Target, an HTH hxlR-type domain-containing protein from the Bacteroidota/Chlorobiota group: MEKKVCPLQHTLELLGGKWKMAIIYQLSLVSPKRFKELERSVIGITPTMLTTQLKDLEANGLITRKPYATVPPTVEYSLTEIGFSIIPLASQLREWGIKHMKDLGLEEAIDWGV

Starting design, a 94-residue minibinder: SEIEKRIKEDRKKIKELEKEFEKEGVVKSIEGGQIWARLDKIAQLLQGALSAFKKKMSEKEKEKKLKEFEELAEEAEKLIKEAAEYLKEFKENN

Co-folded model of the target and the binder:
Amino acid sequence: MEKKVCPLQHTLELLGGKWKMAIIYQLSLVSPKRFKELERSVIGITPTMLTTQLKDLEANGLITRKPYATVPPTVEYSLTEIGFSIIPLASQLREWGIKHMKDLGLEEAIDWGV
Amino acid sequence: SEIEKRIKEDRKKIKELEKEFEKEGVVKSIEGGQIWARLDKIAQLLQGALSAFKKKMSEKEKEKKLKEFEELAEEAEKLIKEAAEYLKEFKENN
């Protein structure tokens, strides 16, 4: 029996969670980034969690991982074209969130630029 | 105020560039997508600055914010120029 999947639910499962959109956003601003650069950019993420998130994003084709034969070895992460295609959509969701926060009287709580 | 008008104009220019990047398919490339993302971040920061103008502030607070807003406007205008040039070159090569 073939399982039918809601495309919106697919998107939410793919991009959901605390960290994936933050990682995608940081890579959209500056790429490539090394592991430690991402760790510094994504406030509050642990190295273990970052590793897990990066593996999932790579497996789903949203980022590329490029190891380099340097001393010490270097690994760089970049957003794919498919990963970049998410950014305008995320911006629209953020705009909706801003409007909704204003309607709730939460304008002073808006963290601009994230 | 003069800085508020500058910020409004800069945000308007950025939103127009975003739409044109999307229309011309520029966002499909990695470089074009990166420029779009940077434009959008600046647009958000400019919107935040405009929201601050609604808030009552002391003269000391206004002076401090003026410097911050001028720096933001300068960053925005640099990026506007970069994005416009990239769009022009993209159109010529595609």

The site ran from the target's Tyr25, Ser28 and Leu29, across a helical face bearing Phe84, Ile87, Pro88, Ser91 and Arg94, to the C-terminal stretch from Glu107 to Val114. The binder lay against it mainly through helix 2. Every structure and binding effect here was computed rather than measured. Each variant was compared with the template, the best design up to that point, and all mutations were in the binder.

The predicted outcome of K15A, D40G, S51A and K55R was a large loss of binding, with no reliable pose. In the template, Lys15 and Lys55 formed salt bridges with the target's Glu95 and Glu108, while Asp40 and Ser51 hydrogen-bonded to its Ser91 and Glu107. Three of these polar side chains were stripped away, and glycine may also have loosened helix 2.

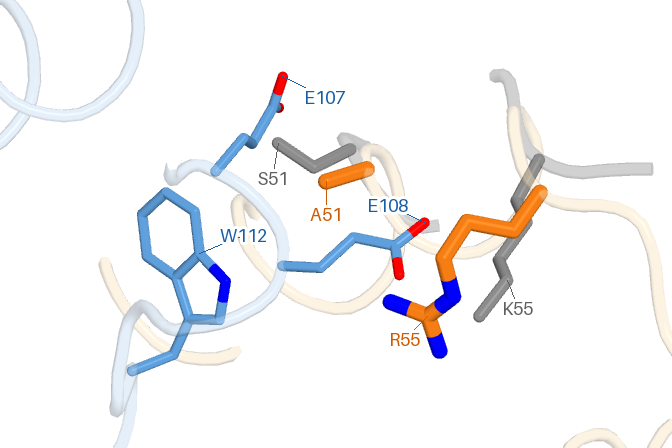
S51A and K55R near the target's Glu107, Glu108 and Trp112, with old side chains gray, new ones orange and target residues blue. These views use one predicted model apiece and draw its polar contacts as dashes; the text goes by what most predictions agree on, which may be fewer bonds.

Following A37W and L45A, predicted binding was sharply reduced, and the binder again found no dependable pose. Ala37 had rested on the target's Ser28, and Leu45 on its Trp112 and Gly113. Tryptophan may have overfilled the first spot, or alanine left the second hollow.

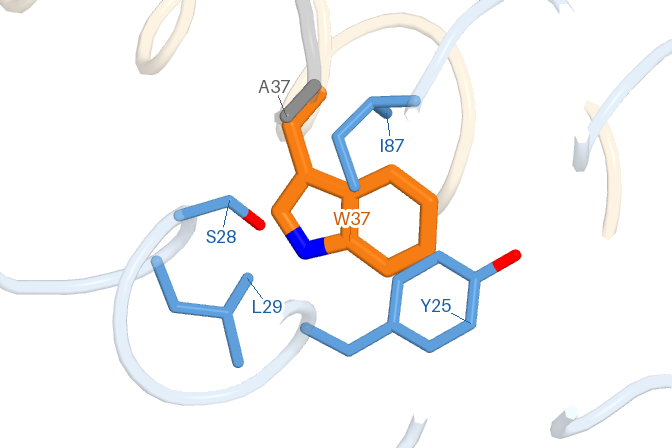
A37W beside the target's Tyr25, Ser28, Leu29 and Ile87.

For K41M with Q44W, the computed verdict was detrimental. Met41 extended the old contact with the target's Leu29 to Tyr25 and Val114. Trp44 gave up a hydrogen bond to the target's Arg94 but packed on Arg94, Ile98, Ile110 and Trp112 and bonded to nearby backbone. Meanwhile, the binder's Ser51 and Lys55 lost their polar links to Glu107 and Glu108. The bulky ring may have displaced the target's tail, though the methionine could also have been responsible.

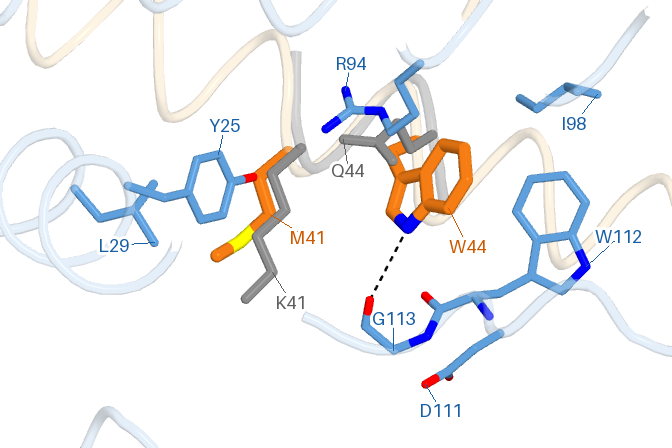
Q44W and K41M among the target's Tyr25, Leu29, Arg94, Ile98 and Trp112.

The R38Q, K41N, Q44F variant was predicted to bind better and became the template. Gln38 kept the hydrogen bond to the target's Leu29 backbone and added packing there, and Asn41 stayed against the same leucine. Phe44 traded glutamine's hydrogen bond for packing on the target's Arg94, Ile98 and Trp112. A single ring plausibly suited this largely nonpolar patch, and the binder's Lys55 kept its salt bridge this time, but the credit belonged to the three mutations together.

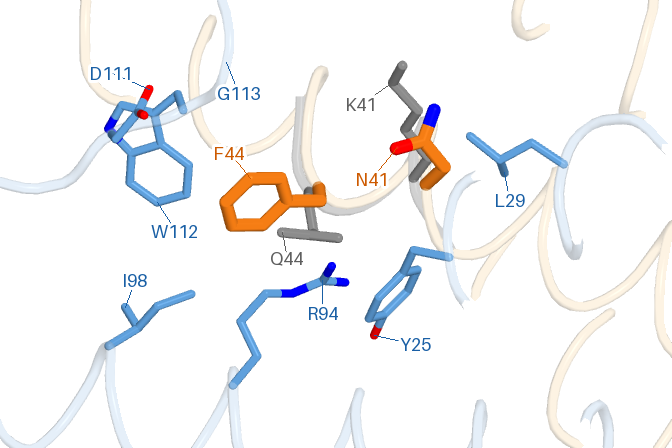
Q44F and K41N with the target's Tyr25, Leu29, Arg94, Ile98 and Trp112.

As I read the prediction, A37V with K54R was a large loss for binding. Val37 reached beyond the target's Ser28 to Leu29, Phe84 and Ile87, but the binder's Gln34 and Gln38 both lost their hydrogen bonds to the Leu29 backbone. Arg54 preserved the salt bridge to the target's Glu107 while sitting near its like-charged Lys102. I suspected that the branched valine wedged the helix away from Leu29.

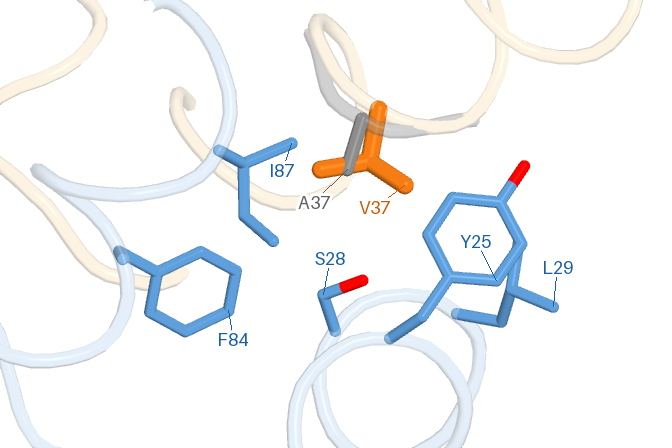
A37V facing the target's Ser28, Leu29, Phe84 and Ile87.

I30L, Q34E and F44M resulted in a steep fall in predicted binding and left the pose uncertain. Ile30 had packed on the target's Glu81 and Phe84, Gln34 had bonded to its Leu29 backbone, and Phe44 had covered the Ile98 patch. Glutamate cannot donate a hydrogen bond as glutamine can, and methionine lacks a flat ring, so both ends of the interface may have suffered.

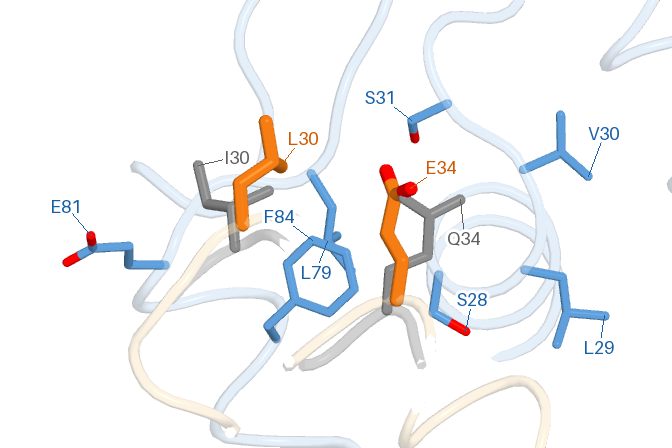
Q34E and I30L, laid onto the earlier design's pose, near the target's Leu29, Glu81 and Phe84.

Following G33A and F44Y, predicted binding was enhanced, and both were carried forward. Gly33 had only grazed the target's Phe84, whereas Ala33 packed against it, and alanine is also the better helix former. Tyr44 retained the ring's packing and added a hydrogen bond to the backbone of the target's Asp111. Either small addition could have helped.

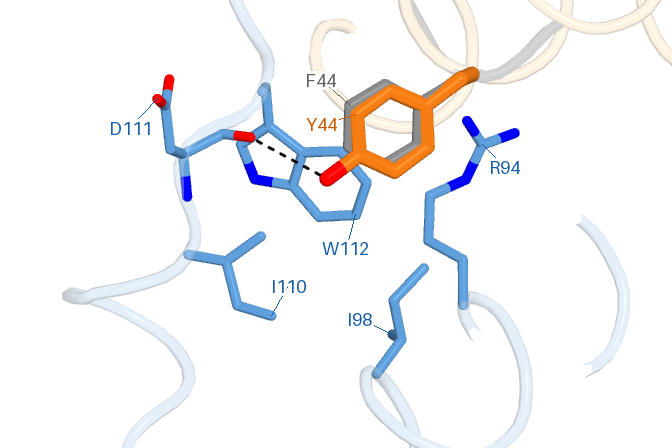
F44Y among the target's Arg94, Ile98, Asp111 and Trp112.

The computed verdict on A33G, Q34N, Q47E and K54M was unfavorable. Gly33 gave back the packing on the target's Phe84. Asn34 bonded to the backbone of its Ser28 and Leu29, but the binder's Gln38 lost hold of Leu29. Glu47 still lay on the target's Trp112, while Met54 dropped the salt bridge to Glu107. The cost could not be assigned to any one mutation.

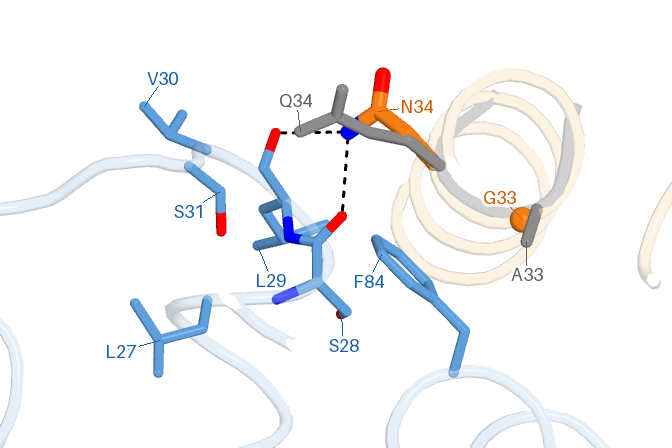
Q34N and A33G near the target's Ser28, Leu29 and Phe84.

The K54Y, K55R variant was expected to bind about as well as the template, which was retained. Tyr54 lost the salt bridge to the target's Glu107, along with the unfavorable proximity to Lys102, and Arg55 scarcely reached Glu108. These peripheral ion pairs apparently contributed little overall, as is common where water competes for charges.

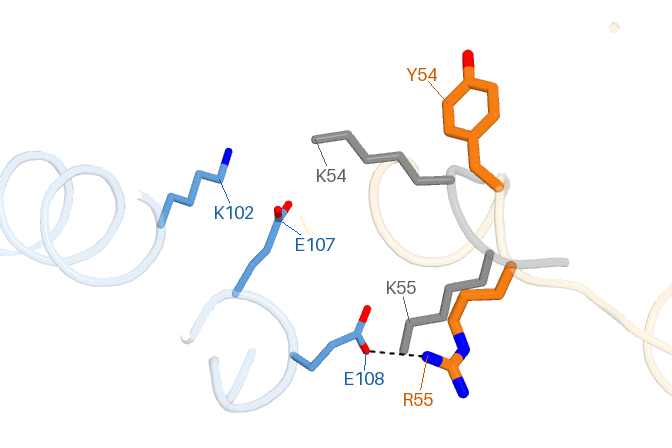
K54Y and K55R near the target's Lys102, Glu107 and Glu108.

To my eye, V27I, N41H, A52I and E68K amounted to a predicted gain for binding, and this variant became the template. Like the asparagine before it, His41 hydrogen-bonded to the target's Tyr25 and packed on Tyr25 and Leu29, perhaps more snugly with its ring. The other three positions had made no lasting contact. Now Ile27 brushed the target's Pro88, Ile52 brushed its Val114, and Lys68 on helix 3 packed on Val114. The gain came despite the binder's Ser51 and Lys54 both letting go of Glu107.

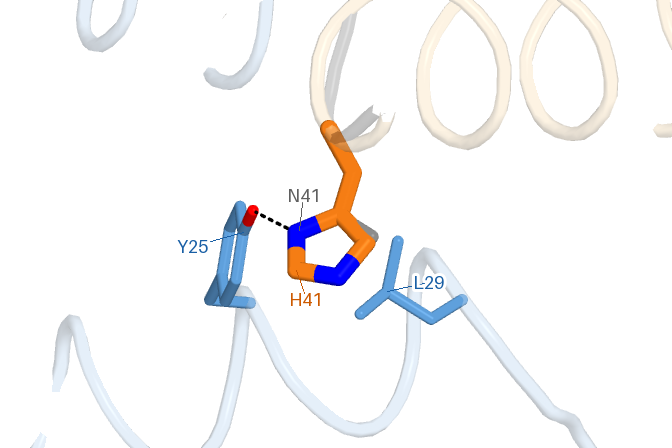
N41H against the target's Tyr25 and Leu29.

The outcome of K19E and E82K was no real change in predicted binding, so the template stood. These positions, on helices 1 and 3, had no persistent contact with the target before or after, and the two swaps left the net charge unchanged.

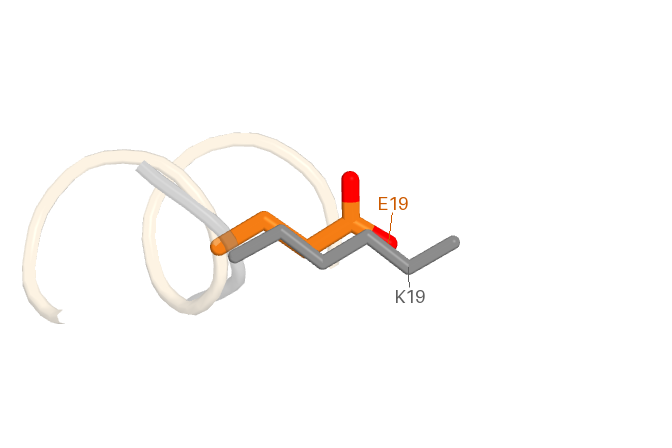
K19E, with no target residue close enough to be drawn.

After D40L and L45V, computed binding was greatly reduced. In this template, Asp40 hydrogen-bonded to the target's Ser91 and formed a salt bridge with its Arg94; leucine could do neither and made only glancing contacts. Val45 fell short of the packing that Leu45 had made on the target's Gly113 and Val114. The binder's Trp36 also came off Ile87 and Ser91, suggesting that the middle of the interface had loosened.

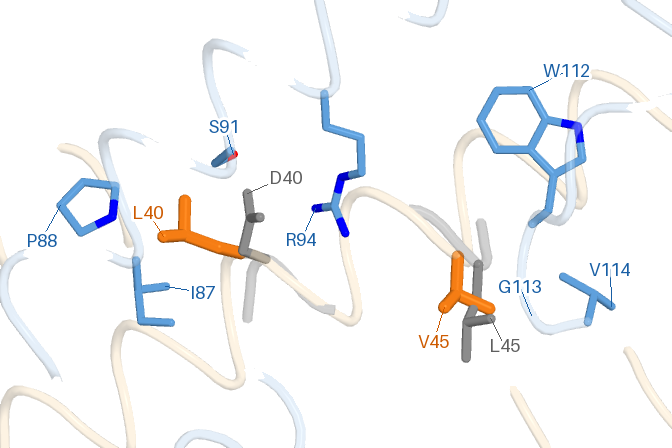
D40L and L45V with the target's Ser91, Arg94, Gly113 and Val114.

For A33F, L45T, S51N and L72I, the predicted verdict was strongly detrimental. Phe33 spread from the target's Phe84 onto Ser85 and Pro88, while Thr45 only skimmed its Trp112 and Val114. Asn51 and Ile72 kept much the same contacts as their predecessors. Crowding at position 33 and the loss of leucine's reach at 45 were both plausible causes.

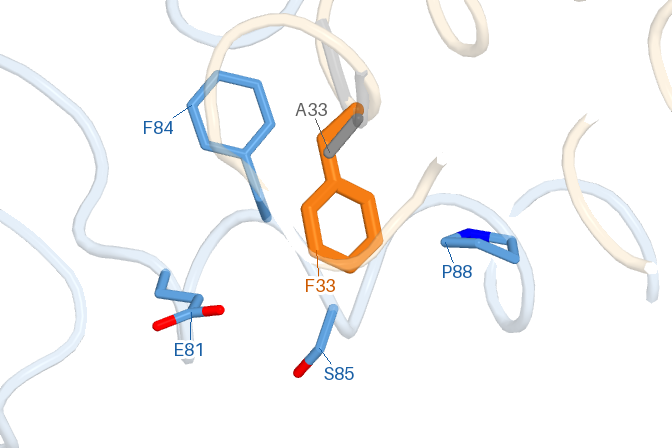
A33F beside the target's Phe84, Ser85 and Pro88.

The R6I, E9K, S51A variant bound about as well in the model and was not adopted. Positions 6 and 9 on helix 1 stayed clear of the target, and Ala51 packed on its Trp112 as serine had. The serine hydroxyl seemed dispensable in this template.

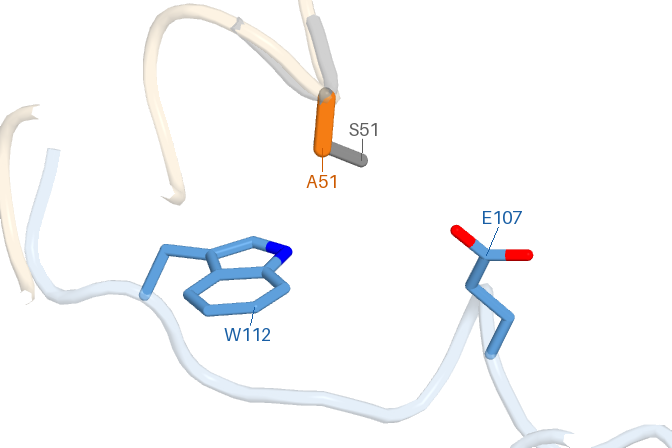
S51A near the target's Glu107 and Trp112.

The way I saw it, I7L, Q47E and E59K were a non-event for predicted binding, and the template stayed. Positions 7 and 59 made no steady contact with the target. Glu47 lay on its Trp112 just as glutamine had, so that contact probably depended on the carbon stem more than the polar tip.

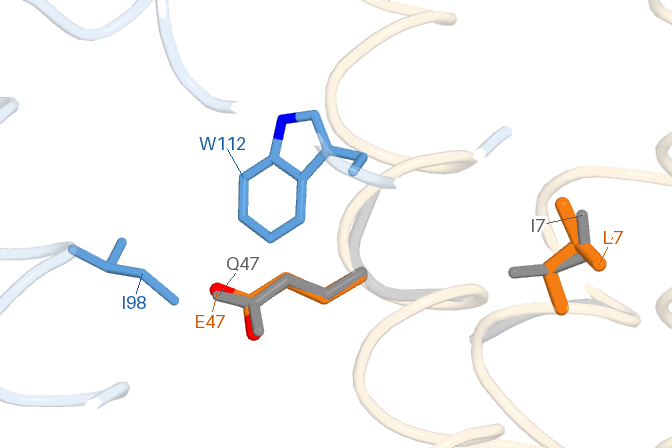
Q47E and I7L, with the target's Ile98 and Trp112.

The computed outcome of I30W, Q34V, W36V and Y44M was a severe loss of binding, without a trustworthy pose. Ile30 and Gln34 had flanked the target's Phe84, Trp36 had covered its Ile87, Pro88 and Ser91, and Tyr44 had bonded to its Asp111 backbone. Removing two aromatic rings and a hydrogen-bonding amide while enlarging position 30 was probably too much at once.

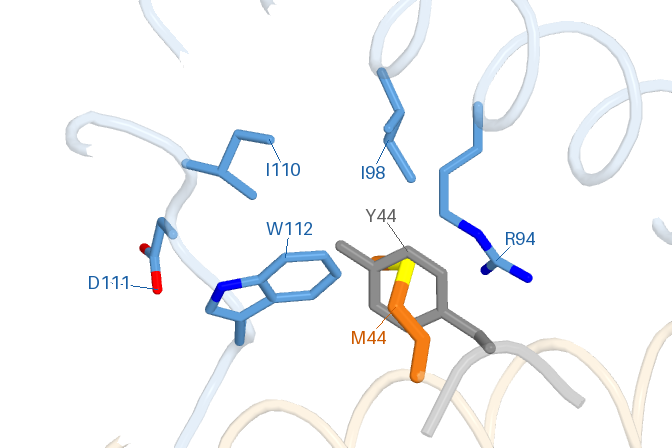
Y44M among the target's Arg94, Ile98, Asp111 and Trp112.

Following Q34R, Y44F, L45I and Q47K, predicted binding was reduced. Arg34 and Phe44 kept their packing but lost the backbone hydrogen bonds to the target's Leu29 and Asp111, respectively. Ile45, branched close to the backbone like valine and threonine, made only faint contact with the target's tail. A new salt bridge from Lys47 to the target's Glu95 evidently did not compensate.

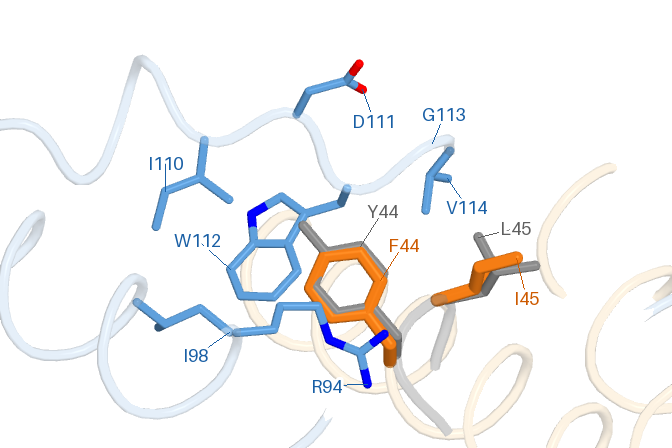
Y44F and L45I with the target's Arg94, Asp111, Trp112 and Val114.

The modelled verdict on A33G, Y44F and K68E was detrimental. These reversions gave up the packing on the target's Phe84, the hydrogen bond to its Asp111 backbone and the contact with its Val114. The result supported the joint value of those contacts without ranking them.

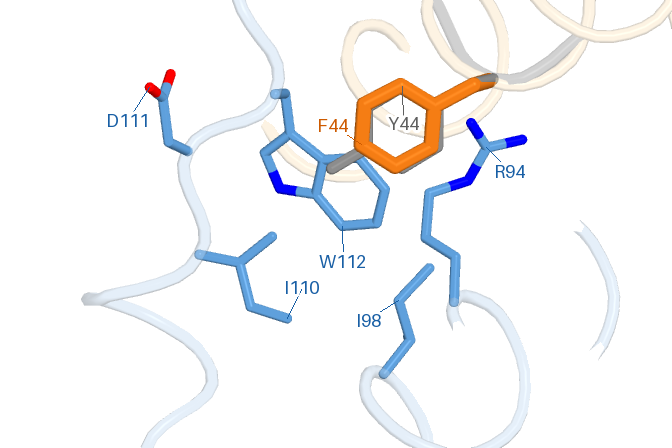
Y44F beside the target's Arg94, Ile98, Asp111 and Trp112.

The best design overall carried V27I, G33A, R38Q, K41H, Q44Y, A52I and E68K relative to the start. It was predicted to bind far better than the starting design, with a confidently modelled interface.

Final design: SEIEKRIKEDRKKIKELEKEFEKEGVIKSIEGAQIWAQLDHIAYLLQGALSIFKKKMSEKEKEKKLKKFEELAEEAEKLIKEAAEYLKEFKENN

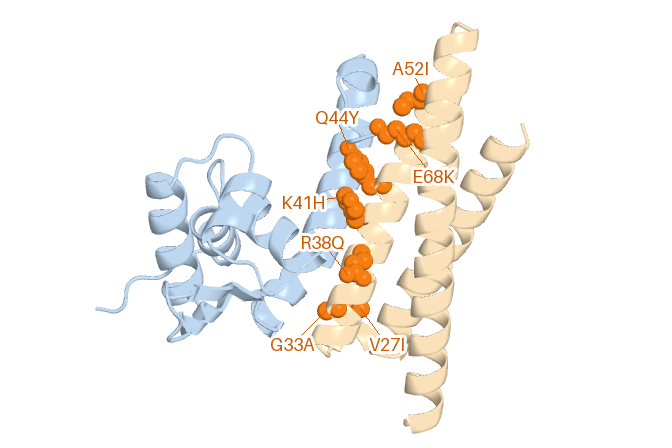
The whole final complex, with the target pale blue, the binder pale orange and side chains that differ from the start as orange spheres.

The predictions favored a closely fitted helix 2, although every mutation was tested in combination. At one end, the binder's Ile30 and a small Ala33 met the target's Phe84, Trp36 covered Ile87 and Pro88, and Ala37 sat against Ser28. Glutamines at 34 and 38 bonded to the target's Leu29 backbone, His41 engaged its Tyr25, and Asp40 paired with its Ser91 and Arg94. Toward the tail, the preference was for a single aromatic ring at 44, tyrosine in the best design, to pack on the target's Ile98 and Trp112 and bond to the Asp111 backbone. Leu45 and Lys68 covered its Val114.

The predictions argued against enlarging 33 or 37 beyond alanine, replacing Gln34 or Asp40, putting tryptophan or methionine at 44, and using short or beta-branched residues at 45. Positions 47, 51, 54 and 55 tolerated some change, and charge swaps away from the site gained nothing. Snug packing and hydrogen bonds to the target's backbone appeared to matter more than peripheral salt bridges or sheer bulk.